# Designing a minibinder for a Catenovulum agarivorans rhodanese domain-containing protein

This site asks a binder to cover a small nonpolar patch while satisfying the opposite charges around it. On the target, a rhodanese domain-containing protein from Catenovulum agarivorans, a helix presents Phe119, Val120 and Ala124. Positive Arg92 lies to one side, and an acidic tail carrying Glu126 and Asp128 to the other.

Target sequence: MTELITVQAYLAQVTKQVSEITPEQLIGRLKNHKDNDGKLVIIDVRETAEYSAGAIPCAKHIPRGILEMYIHDHLSALGKLSAEQEIILYCRSGGRSALAALSLQNMGFNNVFSLAGGFVGYSACELDS

Starting binder: GERERRRRRLRAEMRRLYRQLKAADRRYNRIVGRHGISSPEARRYYEQVVKPIERRFMAVIRELKAQ

Here is the predicted structure of the unmutated complex.
Amino acid sequence: MTELITVQAYLAQVTKQVSEITPEQLIGRLKNHKDNDGKLVIIDVRETAEYSAGAIPCAKHIPRGILEMYIHDHLSALGKLSAEQEIILYCRSGGRSALAALSLQNMGFNNVFSLAGGFVGYSACELDS
Amino acid sequence: GERERRRRRLRAEMRRLYRQLKAADRRYNRIVGRHGISSPEARRYYEQVVKPIERRFMAVIRELKAQ
């Protein structure tokens, strides 16, 4: 008998296969702007209305549903198309971006991170210190 | 002063709303898993629970940034 898995079970499996970055780590990297000069790529994979309402500094918007179709052109336009390019993906709370990270890893990107807690976690962390 | 007390209240509210939002998200995901994202159950829970909490959370965030 074939048994379907829940989204919770699936995300647990995916999370084991992807790398995460914490809000604290990302905030630290954004404050250290010299190390960010031309190298840090942050992609907001939320929908347009979410992005328009507020985003993490320096993030570019590529909705989850078109990410794989656009990622090569996006990185190439920045002069950053390589397997080793660090890419930080985030969504609202971490689920969509973990799925996106796995998808980019399957395309051969080997330095992809999903932001744990997503935009809401980042926002809370940014203001809680 | 008054500004510092207000900021402390807002940060406490932010933390409370963040915890509520995480819990609401977990329940929403279970409802979506059981009934589907387009189900009346999922749409009702999102509109009545998740969205209002997130709106309040983001309002507090904006207010803290204006400080």

The binder has 67 residues and two helices, and every swap is made in it. The structures and binding effects described here, however plausible, are computed rather than measured.

## Step 1: p.Arg7Gln, p.Glu54Asp, p.Phe57Leu

Introduce these swaps and what you get is a steep decline in predicted binding. In the starting design's second helix, Glu54 forms a salt bridge with target Arg92, and Phe57 rests on target Val120, Ser123 and Ala124. Binder Arg7 has no steady contact. The variant cannot be placed reliably, perhaps because the shorter acid and smaller hydrophobe fall short of their partners. The starting design remains the running best.

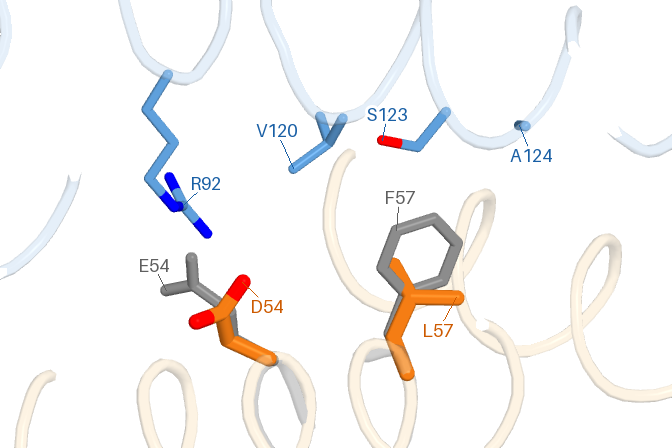
Swaps p.Phe57Leu and p.Glu54Asp, overlaid on the earlier pose near target Arg92 and Val120, with old side chains gray, new ones orange and target residues blue. In every panel, a dashed line is a polar contact in that particular model; only those that persist from model to model count as bonds in the text.

## Step 2: p.Arg15Tyr, p.Glu54Trp

This variant's predicted affinity, compared with that of the running best, is lower. Binder Arg15 pairs with target Asp128, and Glu54 with target Arg92. Neutral aromatics can form neither salt bridge, which may explain why no dependable pose emerges. Neither swap is kept.

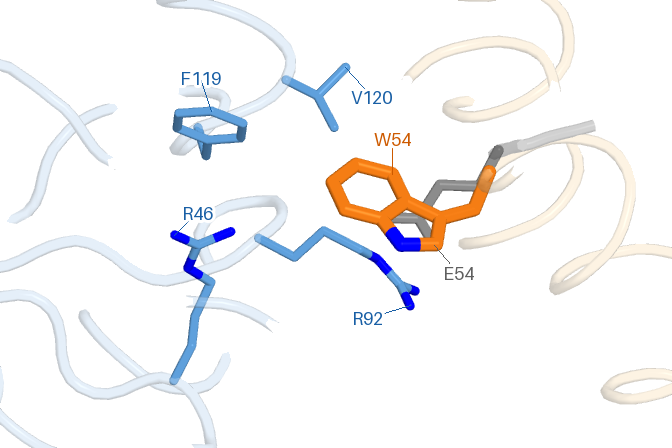
Swap p.Glu54Trp near target Arg46, Arg92, Phe119 and Val120.

## Step 3: p.Met14Lys, p.Tyr18His, p.Ile37Arg

As a result of these swaps, predicted affinity is gained. In the first helix, Met14 offers only packing against target Ala124, Leu127 and Asp128. Lys14 still touches Ala124, hydrogen-bonds to its backbone and forms a salt bridge with Asp128, which binder Arg15 releases. An amine plausibly suits this oxygen-rich helix end.

Binder His18 retains the tyrosine's contact with target Ala124 but loses Val120 and Gly121, while loop residue Arg37 grazes target Val7. All three swaps go forward, their contributions unseparated.

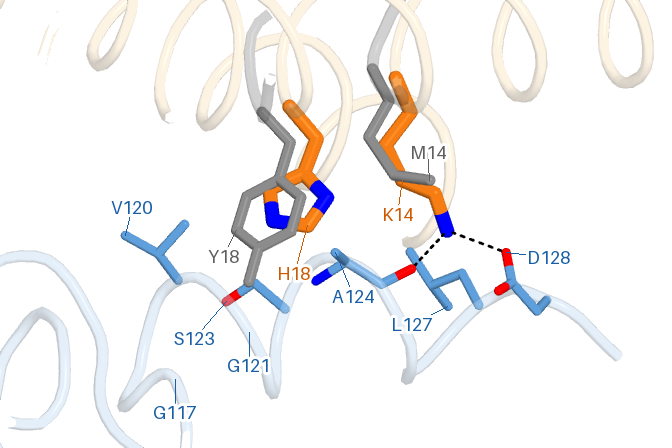
Swaps p.Met14Lys and p.Tyr18His near target Val120, Ala124 and Asp128.

## Step 4: p.Arg11Lys, p.Met58Phe

Introduce this pair and modelled binding improves greatly. Like the arginine, binder Lys11 hydrogen-bonds to the backbone of target Leu127 and Ser129. Like the methionine, Phe58 lies against target Phe119. Binder Glu54 stops packing against target Arg92 but keeps the salt bridge. A rigid ring may fit Phe119 better, though the contacts do not explain so large a gain. Both swaps join the running best.

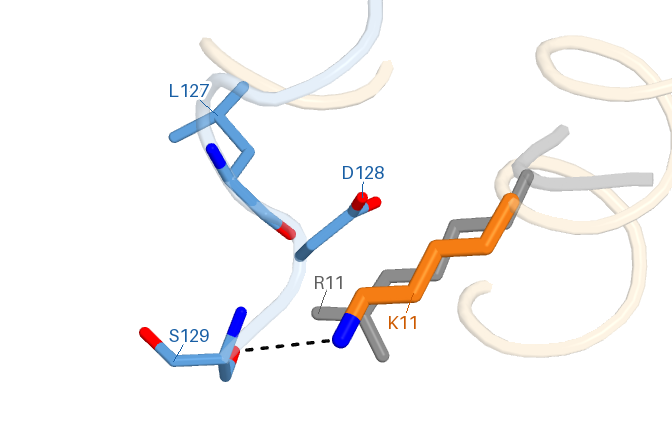
Swap p.Arg11Lys beside target Leu127, Asp128 and Ser129.

## Step 5: p.Phe58Asn, p.Ile61Pro

Set against the running best, this variant's computed affinity is far lower. Binder Phe58 covers target Phe119 and Ile61 meets target Ser123, but the variant has no trustworthy pose. Asparagine is a poor partner for a nonpolar ring, and proline may distort the second helix. Both are discarded.

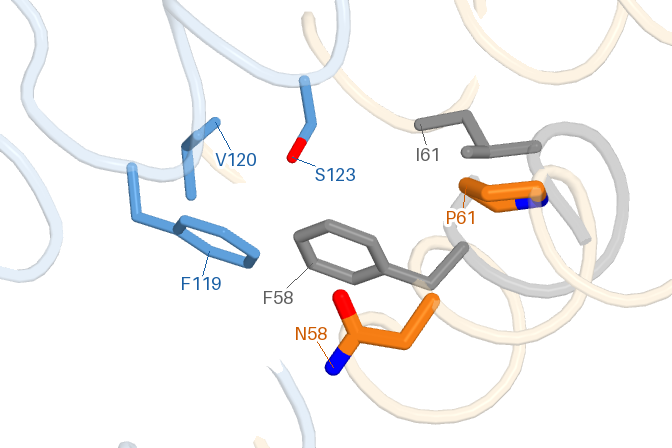
Swaps p.Phe58Asn and p.Ile61Pro near target Phe119, Val120 and Ser123.

## Step 6: p.Lys14Glu, p.Asp25Lys, p.Arg37Gln

With these swaps, much predicted affinity is lost. Binder Lys14 bonds to the backbone of target Ala124 and Glu126 and pairs with Asp128, while binder Asp25 pairs with target Arg92. Reversing both charges probably turns attraction into repulsion, and the pose becomes uncertain. Arg37 has only a glancing contact to lose. The running best stands.

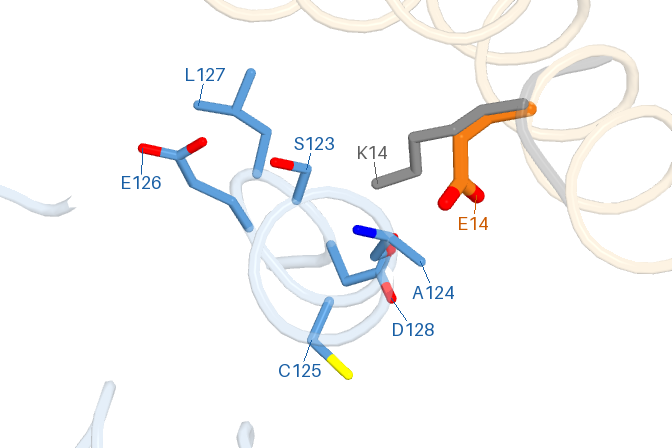
Swap p.Lys14Glu, overlaid on the earlier pose near target Ala124, Glu126 and Asp128.

## Step 7: p.Lys22Gln, p.Gly33Asp, p.Glu47Ala, p.Ile61Val

Make these four swaps and predicted binding improves. Where Gly33 has no steady contact, Asp33 hydrogen-bonds to target Thr6 and nestles against Thr6 and Gln8, plausibly anchoring the far end of the first helix. Binder Val61 still meets target Ser123, and positions 22 and 47 stay out of contact.

Elsewhere, binder Lys14 adds a bond to the target's Ser123 backbone, and Asn29 settles against target Gln8. The four share the credit and are carried forward.

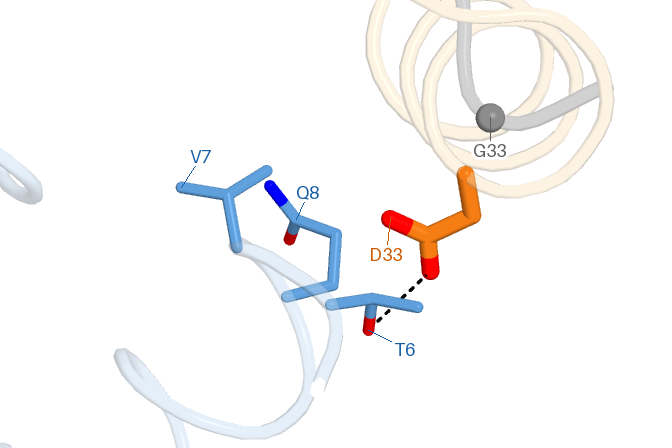
Swap p.Gly33Asp beside target Thr6, Val7 and Gln8.

## Step 8: p.Lys14Glu, p.Glu54His, p.Phe57Tyr, p.Val61Ala

This variant's affinity is modelled as far below that of the running best, with no reliable pose. Glu14 cannot donate the lysine's hydrogen bonds, and His54 lacks the negative charge that pairs with target Arg92. Tyr57 brings a hydroxyl to the patch around target Val120, while Ala61 offers target Ser123 less surface. Any could contribute, and none is kept.

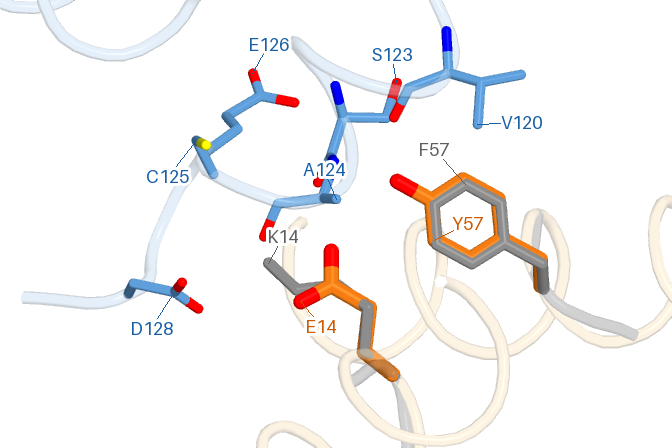
Swaps p.Lys14Glu and p.Phe57Tyr, overlaid on the earlier pose near target Val120, Ala124 and Asp128.

## Step 9: p.Lys11Gln, p.His18Phe, p.Asn29Leu, p.Val50Arg

As a result of these swaps, expected affinity drops sharply. Binder Gln11 keeps the backbone bond to target Leu127 but loses Ser129 and Asp128. Arg50 puts a positive charge near target Arg92, which valine only brushes. Binder Asp33 loses its bond to target Thr6, and Val61 leaves target Ser123.

These costs seem to outweigh Phe18 spreading onto target Val120 and Gly121, and Leu29 adding a backbone bond to target Gln8. The set is dropped.

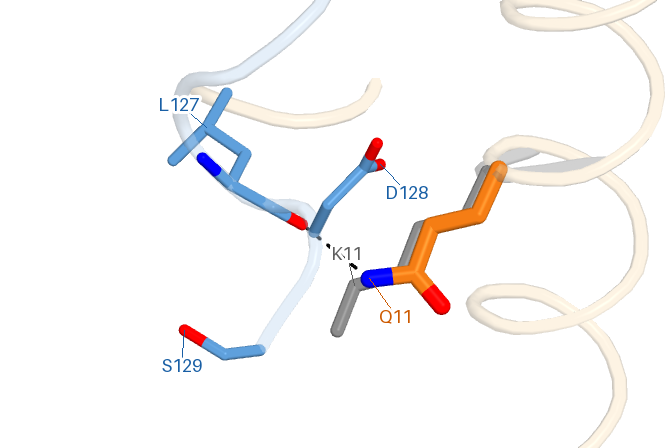
Swap p.Lys11Gln beside target Leu127, Asp128 and Ser129.

## Step 10: p.Arg7Leu, p.Asp25Glu, p.Val50Pro, p.Val61Ile

Introduce this set and predicted binding declines. Binder Glu25 preserves the bridge to target Arg92, and Ile61 the contact with target Ser123, which Phe58 now also reaches. Leu7 and Pro50 give up faint contacts.

Further off, binder Lys14 loses its bond to target Ser123, Asp33 its bond to target Thr6, and Leu21 its packing on target Val120. Proline may be shifting the helices. The running best is unchanged.

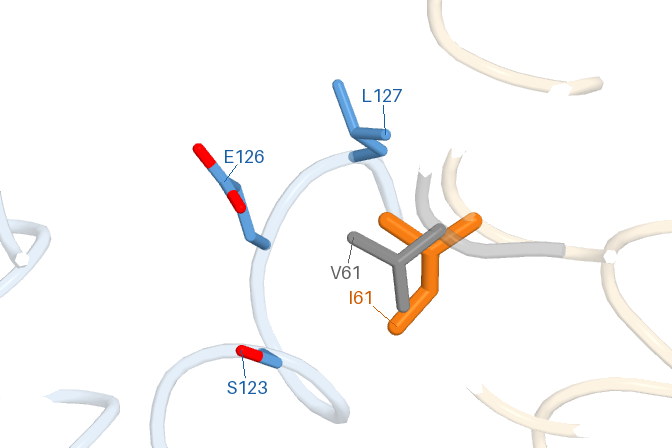
Swap p.Val61Ile near target Ser123, Glu126 and Leu127.

## Step 11: p.Arg37Lys, p.Glu54Lys

Compared with the running best, this variant has much lower predicted affinity and no settled pose. The loop swap conserves charge where the binder scarcely meets target Val7. Lys54, however, replaces the acidic partner of target Arg92 with a like charge, making it the likelier cause. Neither goes forward.

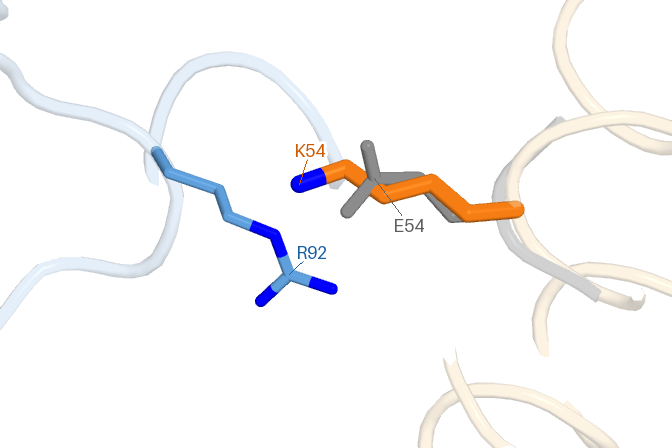
Swap p.Glu54Lys, overlaid on the earlier pose beside target Arg92.

## Step 12: p.Leu21Phe, p.Leu64Phe

These swaps bring a large loss of computed affinity. Binder Phe21 reaches target Arg92 as well as Val120, and Phe64 packs against target Leu127, which the leucine only skims. Yet binder Lys11 loses its bond to target Ser129, and Lys14 and Val61 lose their contacts with target Ser123. The bulkier rings may prop the surfaces apart, and both leucines stay.

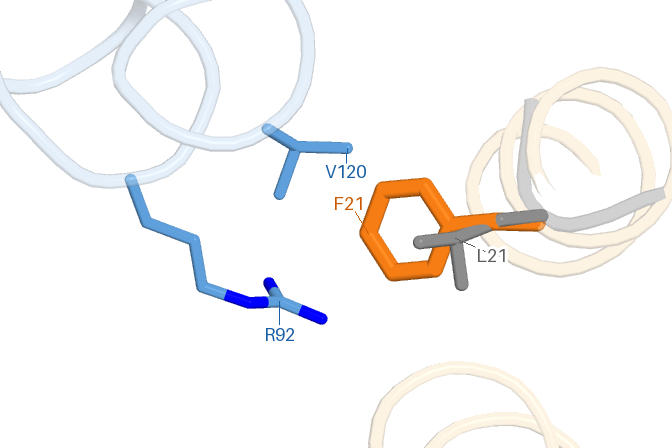
Swap p.Leu21Phe beside target Arg92 and Val120.

## Step 13: p.Lys11Gln, p.Glu54Gln, p.Phe57Leu

Make these swaps and modelled binding falls steeply, leaving the pose unresolved. Gln11 removes a positive charge beside the target's acidic tail, and Gln54 keeps glutamate's shape without its charge for target Arg92. Leu57 takes the ring away from target Val120 and Ala124. The losses probably compound, and the running best holds.

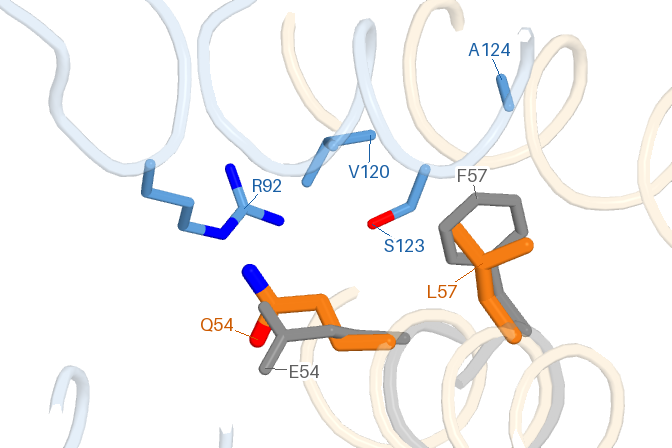
Swaps p.Phe57Leu and p.Glu54Gln, overlaid on the earlier pose near target Arg92, Val120 and Ala124.

## Step 14: p.His18Trp, p.Glu54Trp

This variant's expected affinity is far lower than that of the running best, and its placement is uncertain. Tryptophan may crowd the spot where binder His18 touches target Ala124, and at position 54 it removes the bridge to target Arg92. Both swaps are set aside.

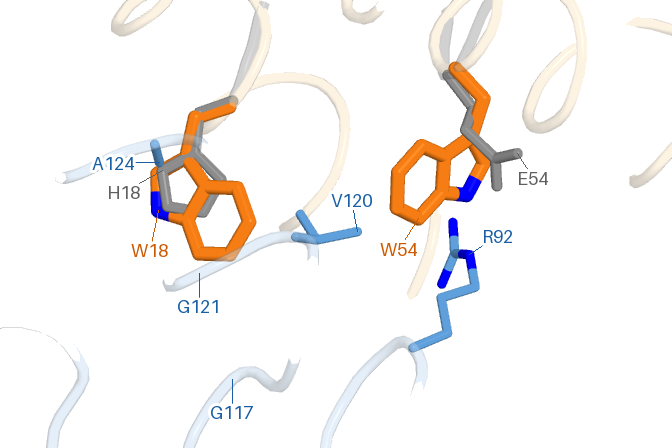
Swaps p.His18Trp and p.Glu54Trp, overlaid on the earlier pose near target Arg92, Val120 and Ala124.

## Step 15: p.Asp33Ile, p.Phe57Glu

As a result of this pair, predicted affinity falls a long way, and no credible pose remains. Isoleucine's side chain cannot make binder Asp33's hydrogen bond to target Thr6. Glu57 would set a charge against target Val120 and Ala124, probably at a high cost in shedding water. Neither is retained.

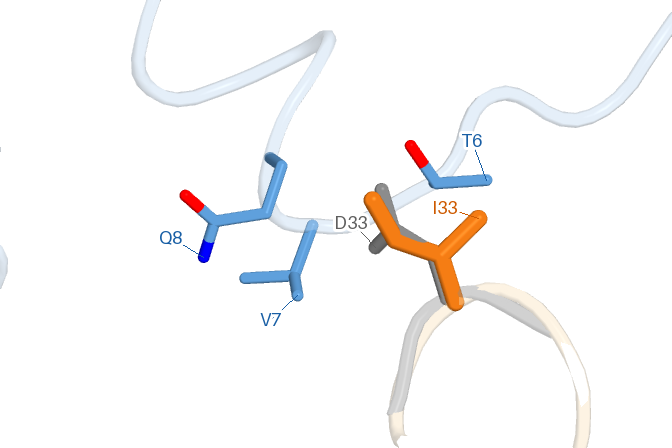
Swap p.Asp33Ile, overlaid on the earlier pose near target Thr6, Val7 and Gln8.

## Step 16: p.Asp33Phe, p.Lys65Phe

Introduce these rings and what you get is a large decline in predicted binding. Binder Phe33 touches target Thr6 but loses the hydrogen bond and the Gln8 contact. Phe65 gives up the lysine's bridge to target Glu126 and its packing on Leu127.

Binder Phe58 gains target Ser123, but Lys11, Lys14 and Asn29 lose links to target Ser129, Glu126 and Gln8, respectively. These edges seem to prefer polar partners, and both swaps are dropped.

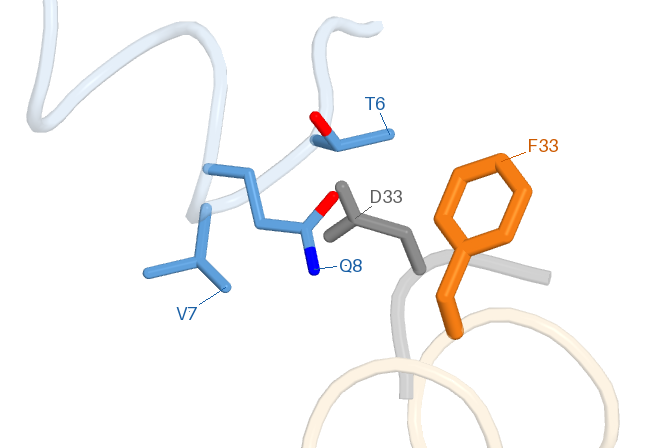
Swap p.Asp33Phe beside target Thr6, Val7 and Gln8.

## What the target wants from a binder

The overall best is the design from step 7, which combines the swaps of steps 3, 4 and 7. It is predicted to bind far better than the start, with a confidently modelled interface.

Final binder: GERERRRRRLKAEKRRLHRQLQAADRRYNRIVDRHGRSSPEARRYYAQVVKPIERRFFAVVRELKAQ

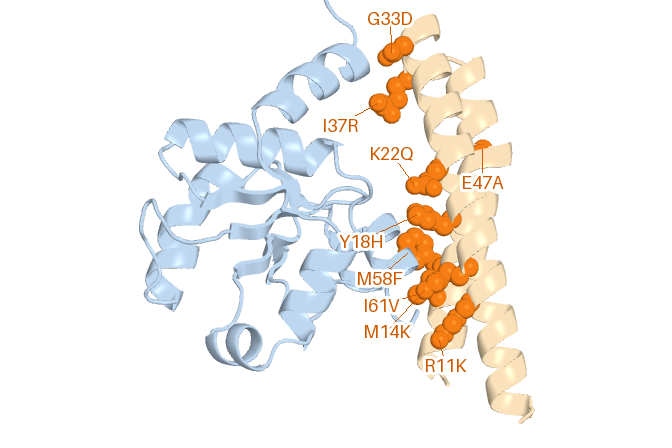
The final complex, with the target pale blue, the binder pale orange and side chains that differ from the start as orange spheres.

At the centre, the predictions favor binder Phe57 and Phe58 over target Phe119, Val120, Ser123 and Ala124, flanked by the smaller Leu21, His18 and Val61. Around that core they favor matched polar groups: lysines at binder positions 11, 14 and 65 for the target's acidic tail and exposed backbone, acids at 25 and 54 for target Arg92, and Asp33 and Asn29 for target Thr6 and Gln8.

They disfavor reversed or neutralized charges, prolines within the second helix, polar replacements for the core phenylalanines and extra bulk at the rim. Every variant altering binder Glu54 or Phe57 loses a reliable pose. Since no swap is tested alone, these preferences are inferences from combinations.